Engineer: Which surface of the target, a bacterial nucleotidyltransferase, does this 73-residue minibinder cover?

The target sequence is: MRVKKMDLLQELKTLISKLKEEKIDFALCGGLAMAVYAFPRATMDIDIMIKPESLARVKEIAGRLGFSLDTGSLKFKGGKIEIYRLCKIEDESGDELLLDLLFVTPEINDVWESRKDVLWEGGAIPIVSPEGLIRLKSLRGSGQDADDIKHLKGLIDED

The starting binder is: SKKTFKELFYESKGKIEKILKEYNEKAIPKIKKELGIFIKEARENGFTEKEIKVGKNTLIEYAIDYIDYYINN

Here is the predicted structure of the unmutated complex.
């Protein structure tokens, strides 16, 4: 008997198919959007932009796909970025897949409005533009690794 | 009383946020203590080690972002 392992590409295809079937407005962003533009990244997260009013429907759709662990809404970058985080954990393998729902807010509405369709796997998917990806990345703080930040990062590797 | 994962997470996030707003040389030890409390309470409420790890890492990510944006900028 083989151990079942998550297939990130298949998880993404299934999520996109269901969102399109339910006519949810969304846009792929983050590391997977980078990969679609042929900038390969190692990532275990799915990041999509959604309108806040779509949250309830997206949670229901994602929940049926196994994204049932819910940490709720989180504000980052001084409140400029707000996400709703869900997680899928595969029982057999223990593989985990984060689904971060980035809310379209006034601060990043320009990123949302510049989203575009890209041909992928025989169909169009809405994706944040390369300029939009740069815009989202520019909302970060200094990026410097203070001693306290290094200490906290070390705790992530502890079991 | 049985708590949902989200309720446990928000309680811990709130305590960590308070520590971050009063940031000083004792902040990191206090955050580490609150992470331990989260882990213990999540176990007592029947969550798996994998679920707990996701919550712990999310709390750490939140704290890192706060320090990076508000303390080190």
């Amino acid at each position: 008997m083989r151990v079942k392992k998550m297939d990130l590409l298949q998880e993404l295809k299934t999520l996109i198919s269901k969102l399109k079937e339910e006519k949810i407005d969304f846009a792929l962003c983050g590391g997977l959007a980078m990969a679609v533009y042929a900038f390969p990244r190692a990532t275990m997260d799915i990041d999509i932009m959604i309108k806040p009013e779509s949250l309830a429907r997206v949670k229901e759709i994602a929940g049926r796909l196994g994204f049932s662990l819910d940490t709720g809404s989180l504000k980052f970058k001084g409140g400029k970025i707000e996400i709703y985080r869900l997680c899928k954990i595969e029982d057999e393998s223990g593989d985990e897949l984060l689904l971060d729902l980035l809310f379209v807010t006034p601060e990043i509405n320009d990123v949302w409005e510049s989203r575009k369709d890209v041909l992928w796997e025989g169909g169009a998917i809405p994706i944040v533009s390369p300029e939009g990806l740069i815009r989202l990345k520019s909302l970060r703080g200094s990026g410097q690794d203070a001693d306290d930040i290094k200490h906290l990062k070390g705790l992530i590797d502890e079991d | 009383s049985k708590k949902t994962f989200k309720e446990l997470f928000y309680e811990s996030k709130g305590k960590i946020e308070k520590i971050l707003k009063e940031y000083n040389e004792k902040a990191i030890p206090k955050i580490k203590k609150e992470l331990g409390i989260f882990i213990k309470e999540a176990r007592e409420n029947g969550f798996t080690e994998k679920e707990i790890k996701v919550g712990k890492n999310t709390l750490i990510e939140y704290a890192i972002d706060y320090i990076d944006y508000y303390i080190n900028n």

Analyst: It covers the target's strands around L69 to F76 and Y84 to I89, the loops at K77 and S142, and a helix from D148 to I156. The binder's first helix lies against the strands, its second meets the target helix, and its third spans both. Every structure and change in binding here is computed rather than measured.

Engineer: With that binder as the parent sequence, what does K50H do?

Analyst: Predicted binding is about the same. Histidine, in the third helix, rests against the target's I89 and G94 just as lysine does, which suggests that a full positive charge is dispensable here. The parent sequence keeps K50.

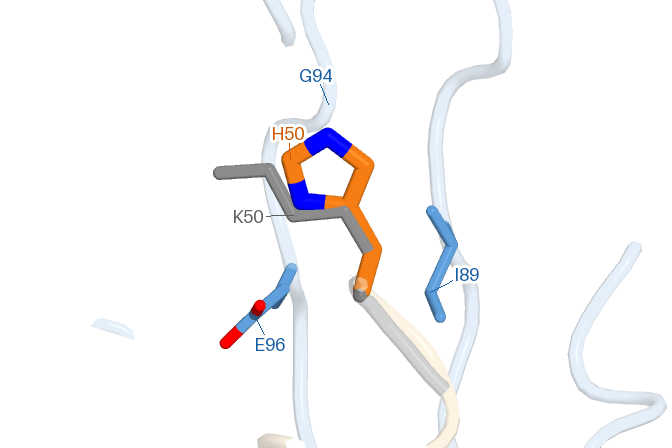
K50H beside target I89, G94 and E96, with the old side chain gray, the new one orange and target residues blue. Dashes in these pictures mark polar contacts in a single prediction; a bond that most other predictions lack is treated as absent in the text.

Engineer: How about I31F, in the second helix?

Analyst: It is predicted to be tolerated, without a gain. Isoleucine only grazes the target's L152, whereas the larger phenylalanine sits against it. Elsewhere, binder K53 loses its salt bridge to target D159, so the effects may offset each other. I31 stays.

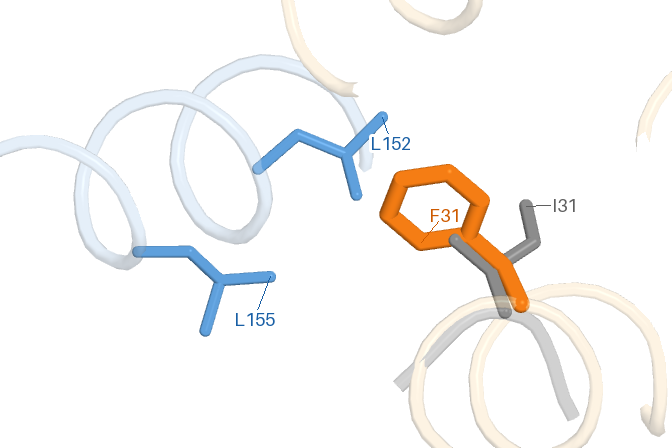
I31F near target L152 and L155.

Engineer: What happens with D65E?

Analyst: There is no clear predicted change, and it is not adopted. Both acids, on the third helix, touch target F76 and form a salt bridge with K77. Glutamate, one carbon longer, adds packing against K77 but gives up the hydrogen bond to its backbone. The charge pairing seems to accommodate either length.

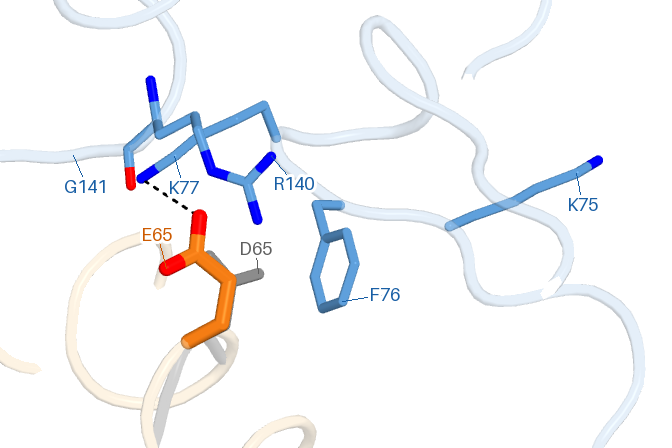
D65E with target K75, F76, K77 and G141.

Engineer: And K6R/K50S together?

Analyst: This design is expected to bind about as well as the parent sequence, which stays. In the first helix, arginine keeps lysine's contacts with target D70, G72 and Y84, adding packing on T71 and a backbone hydrogen bond with D70. It still puts a positive charge near target K59, however. Serine at 50 touches target I89 and hydrogen bonds to the G94 backbone.

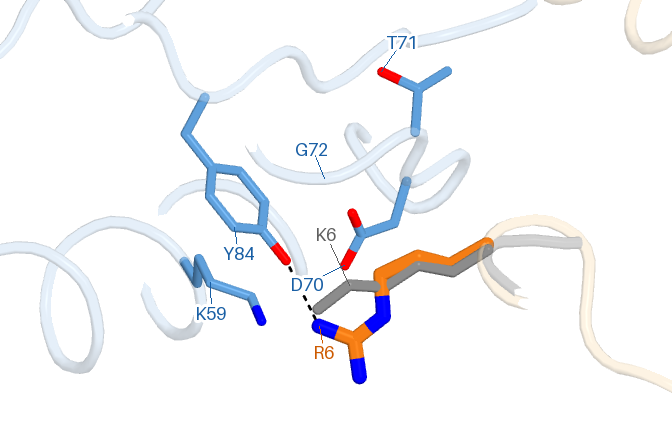
K6R among target K59, D70, T71, G72 and Y84.

Engineer: What comes of F5L/L35R?

Analyst: A large predicted loss, so both are dropped. Binder F5 spans target L69 and T71, while leucine reaches only L69. At 35, arginine replaces a glancing contact with target L155 by packing, a backbone hydrogen bond and a salt bridge to E158, but binder K56 loses its own bond to L155. Removing the ring or putting a charge in a hydrophobic position could each be responsible.

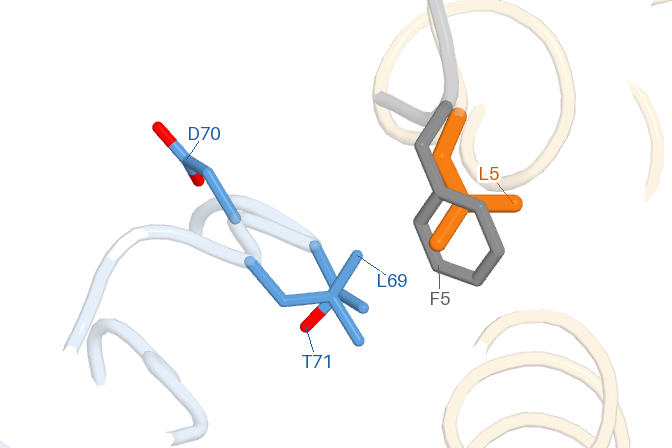
F5L beside target L69, D70 and T71.

Engineer: How does F9Y fare?

Analyst: It is predicted to bind far more weakly, and F9 stays. Either ring lies on target T71 and L74, so those contacts do not explain it. Elsewhere, hydrogen bonds from binder K13 to target S73 and binder D68 to target S142 disappear. The added hydroxyl may be costly to bury without a partner.

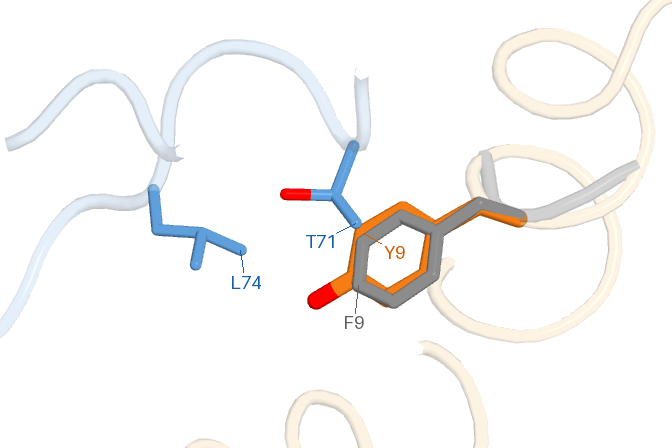
F9Y against target T71 and L74.

Engineer: What about K50E?

Analyst: That is predicted to be severely damaging and is not kept. Lysine lies against target I89 and G94, but the mutant cannot be placed reliably, leaving its contacts unknown. This stretch of the target is rich in acids, including E96. Charge repulsion is a plausible reason, consistent with histidine and serine being tolerated.

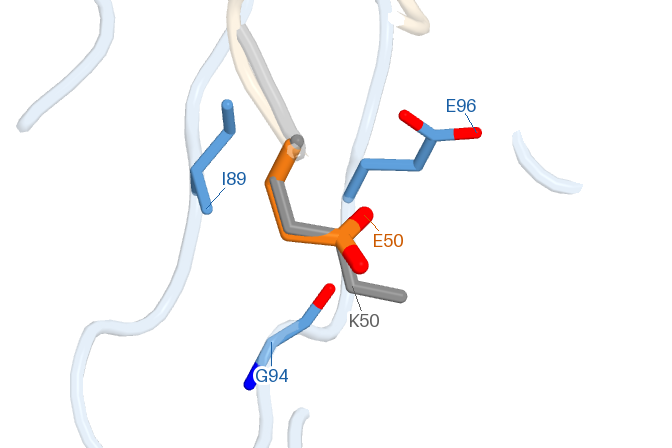
K50E near target I89, G94 and E96.

Engineer: And K50Y/E61F?

Analyst: Predicted binding is much weaker, with no dependable bound arrangement, so neither carries forward. Binder E61 normally touches target F76 and forms a salt bridge with R85, which phenylalanine cannot do. Tyrosine may also fit poorly beside target I89 and G94. The pair does not separate these possibilities.

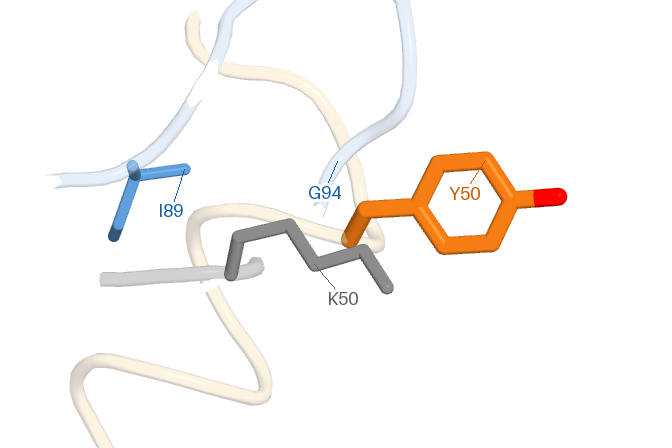
K50Y laid onto the parent sequence's pose, beside target I89 and G94.

Engineer: What does E51G do?

Analyst: The design is expected to be a far weaker binder, and E51 remains. Glutamate lies against target L69 and I89, while the glycine variant has no trustworthy placement. Glycine removes the side chain and makes helices more flexible, so it may cost both packing and the stability of the third helix.

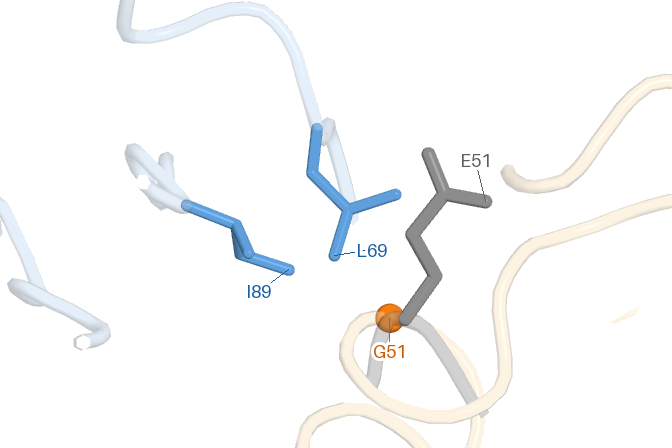
E51G laid onto the parent sequence's pose, near target L69 and I89.

Engineer: How about Y10Q/I28F?

Analyst: It is predicted to bind more tightly and becomes the parent sequence. Tyrosine at 10 touches target G72 and hydrogen bonds to the S73 backbone; glutamine bonds to the backbones of both T71 and S73. An amide can donate and accept hydrogen bonds, which may suit an exposed strand. At 28, phenylalanine keeps target H151 and L152 and trades D148 for the hydrophobic L155. Neither mutation can be credited alone.

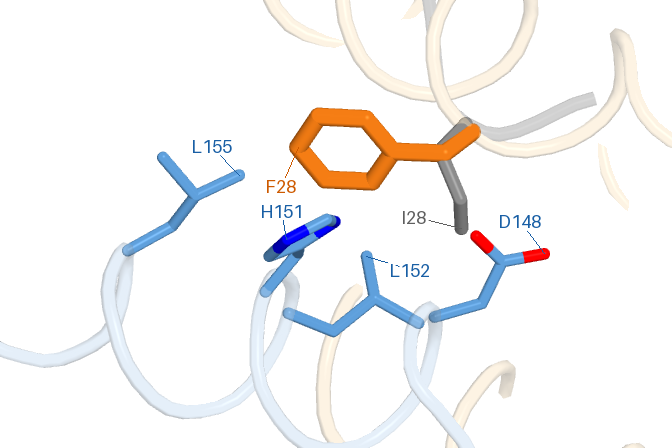
I28F with target D148, H151, L152 and L155.

Engineer: From there, what happens with F5H/Q10Y?

Analyst: A large predicted loss, leaving the parent sequence as it is. The restored tyrosine regains target G72 but loses the hydrogen bond to T71. Histidine at 5 touches target L69 and T71, where phenylalanine now touches only L69. Its more polar ring may be a poorer partner for leucine, though the reversion could contribute too.

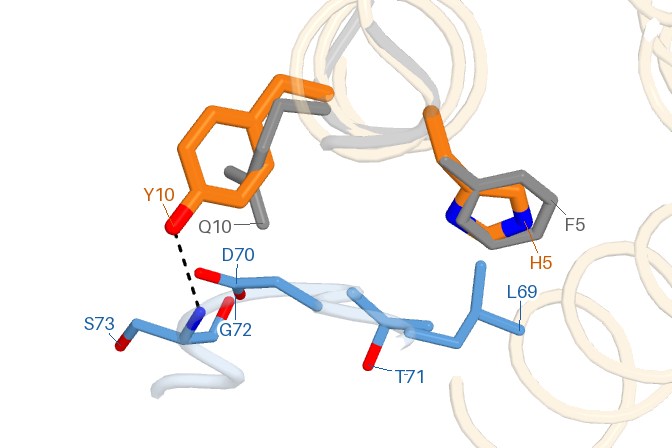
F5H/Q10Y along target L69 to S73.

Engineer: And K6L/F28I?

Analyst: This one is predicted to bind more weakly and is set aside. Leucine removes the like charge near target K59, but also the hydrogen bonds to Y84 and D70 and the contact with G72. Isoleucine at 28 shifts back from target L155 to D148. Either change might outweigh any relief from repulsion.

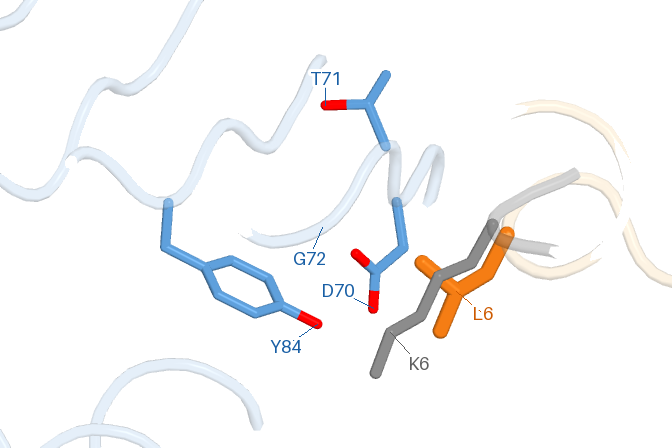
K6L beside target D70, T71, G72 and Y84.

Engineer: What comes of Y62W/N73Q?

Analyst: A predicted gain, and both enter the parent sequence. Tyrosine at 62, in the third helix, touches target L74. Tryptophan covers L74 and F76 and hydrogen bonds to the K75 backbone, a natural role for a broad ring with an NH donor. Both amides at the binder's end merely brush the target loop around S142. That makes W62 the likelier contributor, although no design isolates it.

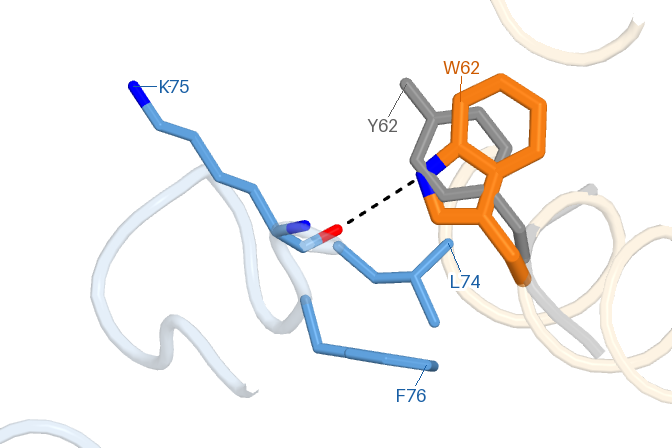
Y62W against target L74, K75 and F76.

Engineer: How does K50T fare?

Analyst: Predicted binding is essentially unchanged, so K50 stays. Threonine keeps the contact with target I89 and loses G94, while binder K53 gains a salt bridge to target E96. A small, uncharged polar residue again appears sufficient here.

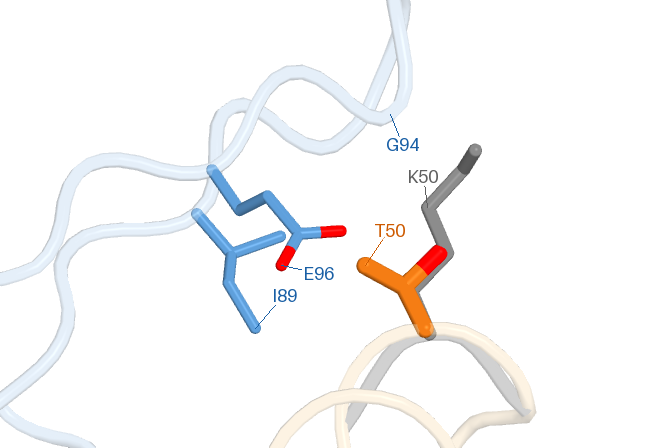
K50T near target I89, G94 and E96.

Engineer: What about I64E?

Analyst: It is predicted to be advantageous and joins the parent sequence. Isoleucine touches I149, L152 and K153 on the target helix, whereas glutamate retains only L152. Binder I67 also loses target I149, so the contacts do not explain the gain. An acid might suit a partly exposed site near target K153, but no salt bridge appears.

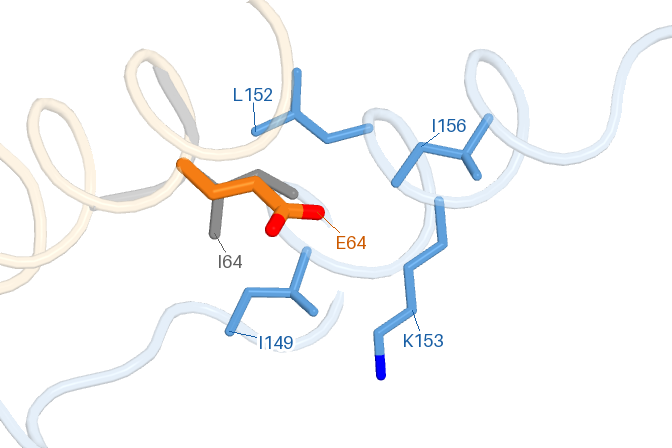
I64E facing target I149, L152, K153 and I156.

Engineer: What does Y23E/D68E do?

Analyst: The pair is predicted to be tolerated, with no benefit, and is not retained. Y23, in a binder loop, hydrogen bonds to target D148, and binder D68 now pairs with target K77 and touches G141. Neither glutamate holds a lasting contact, which suggests those interactions contribute little in this design.

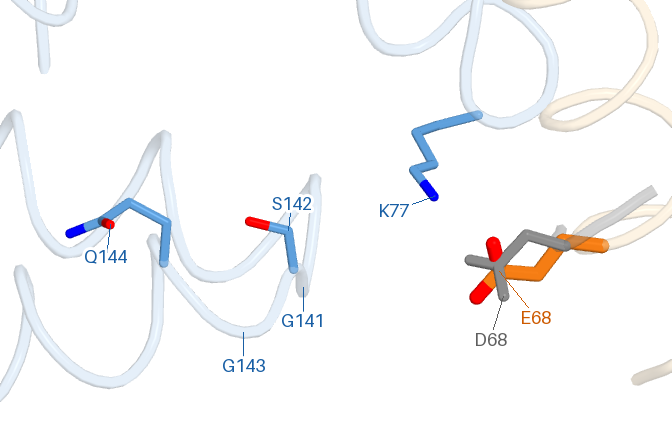
D68E near target K77 and the loop from G141 to Q144.

Engineer: And E64Q/I71L?

Analyst: It is expected to be a comparable binder, so the parent sequence stands. Glutamine loses glutamate's contact with target L152, and neither residue at 71 steadily engages the target. This argues against a need for negative charge at 64; polarity may be enough.

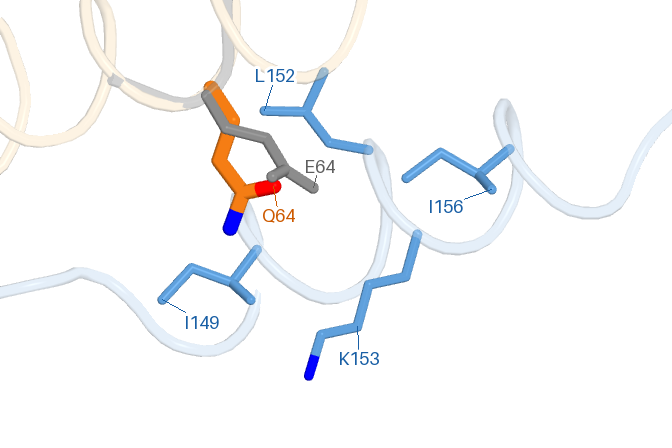
E64Q with target I149, L152, K153 and I156.

Engineer: What happens with Q10H/K32F?

Analyst: Predicted binding stays about level, and neither is kept. Histidine preserves the hydrogen bond to the target's T71 backbone but loses the one to S73. Lysine at 32 rests on target L155, while phenylalanine finds no stable contact. Adding a hydrophobic ring near a leucine does not ensure that they meet.

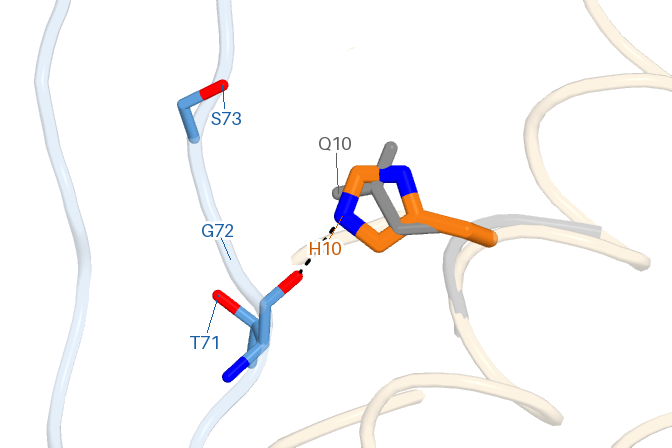
Q10H beside target T71, G72 and S73.

Engineer: Which design comes out best overall?

Analyst: The one carrying Y10Q/I28F/Y62W/I64E/N73Q. It is predicted to bind far more tightly than the starting binder, with a confidently modelled interface.

Its sequence is: SKKTFKELFQESKGKIEKILKEYNEKAFPKIKKELGIFIKEARENGFTEKEIKVGKNTLIEWAEDYIDYYINQ

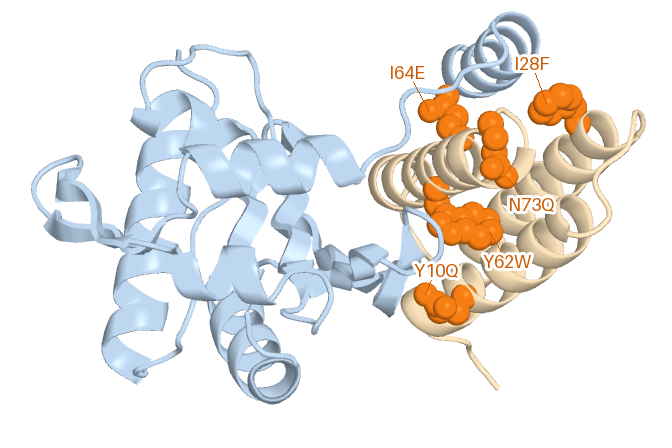
The whole final complex, with the target pale blue, the binder pale orange and side chains that differ from the start as orange spheres.

Engineer: So what does this target want from a binder?

Analyst: Over the target's strands, the predictions favor aromatic side chains: binder F5 on L69, F9 on T71 and L74, and W62 on L74 and F76. They also favor hydrogen bonds to the exposed backbone, supplied by binder K6, Q10 and W62. Binder acids at 61 and 65 meet target R85 and K77, and E51 packs against target L69 and I89. Facing the target helix, the favored designs have phenylalanine at 28 and a polar residue at 64. Several of these preferences rest on paired mutations and are less certain individually.

Binder position 50 accepts lysine, histidine or a small polar residue, and 23 and 68 appear flexible. The clearest things to avoid, each predicted to be very damaging alone, are glutamate at 50, glycine at 51 and tyrosine at 9. Replacing F5 or E61 also calls for caution, since every design that does so shows a large predicted loss, though always alongside another mutation.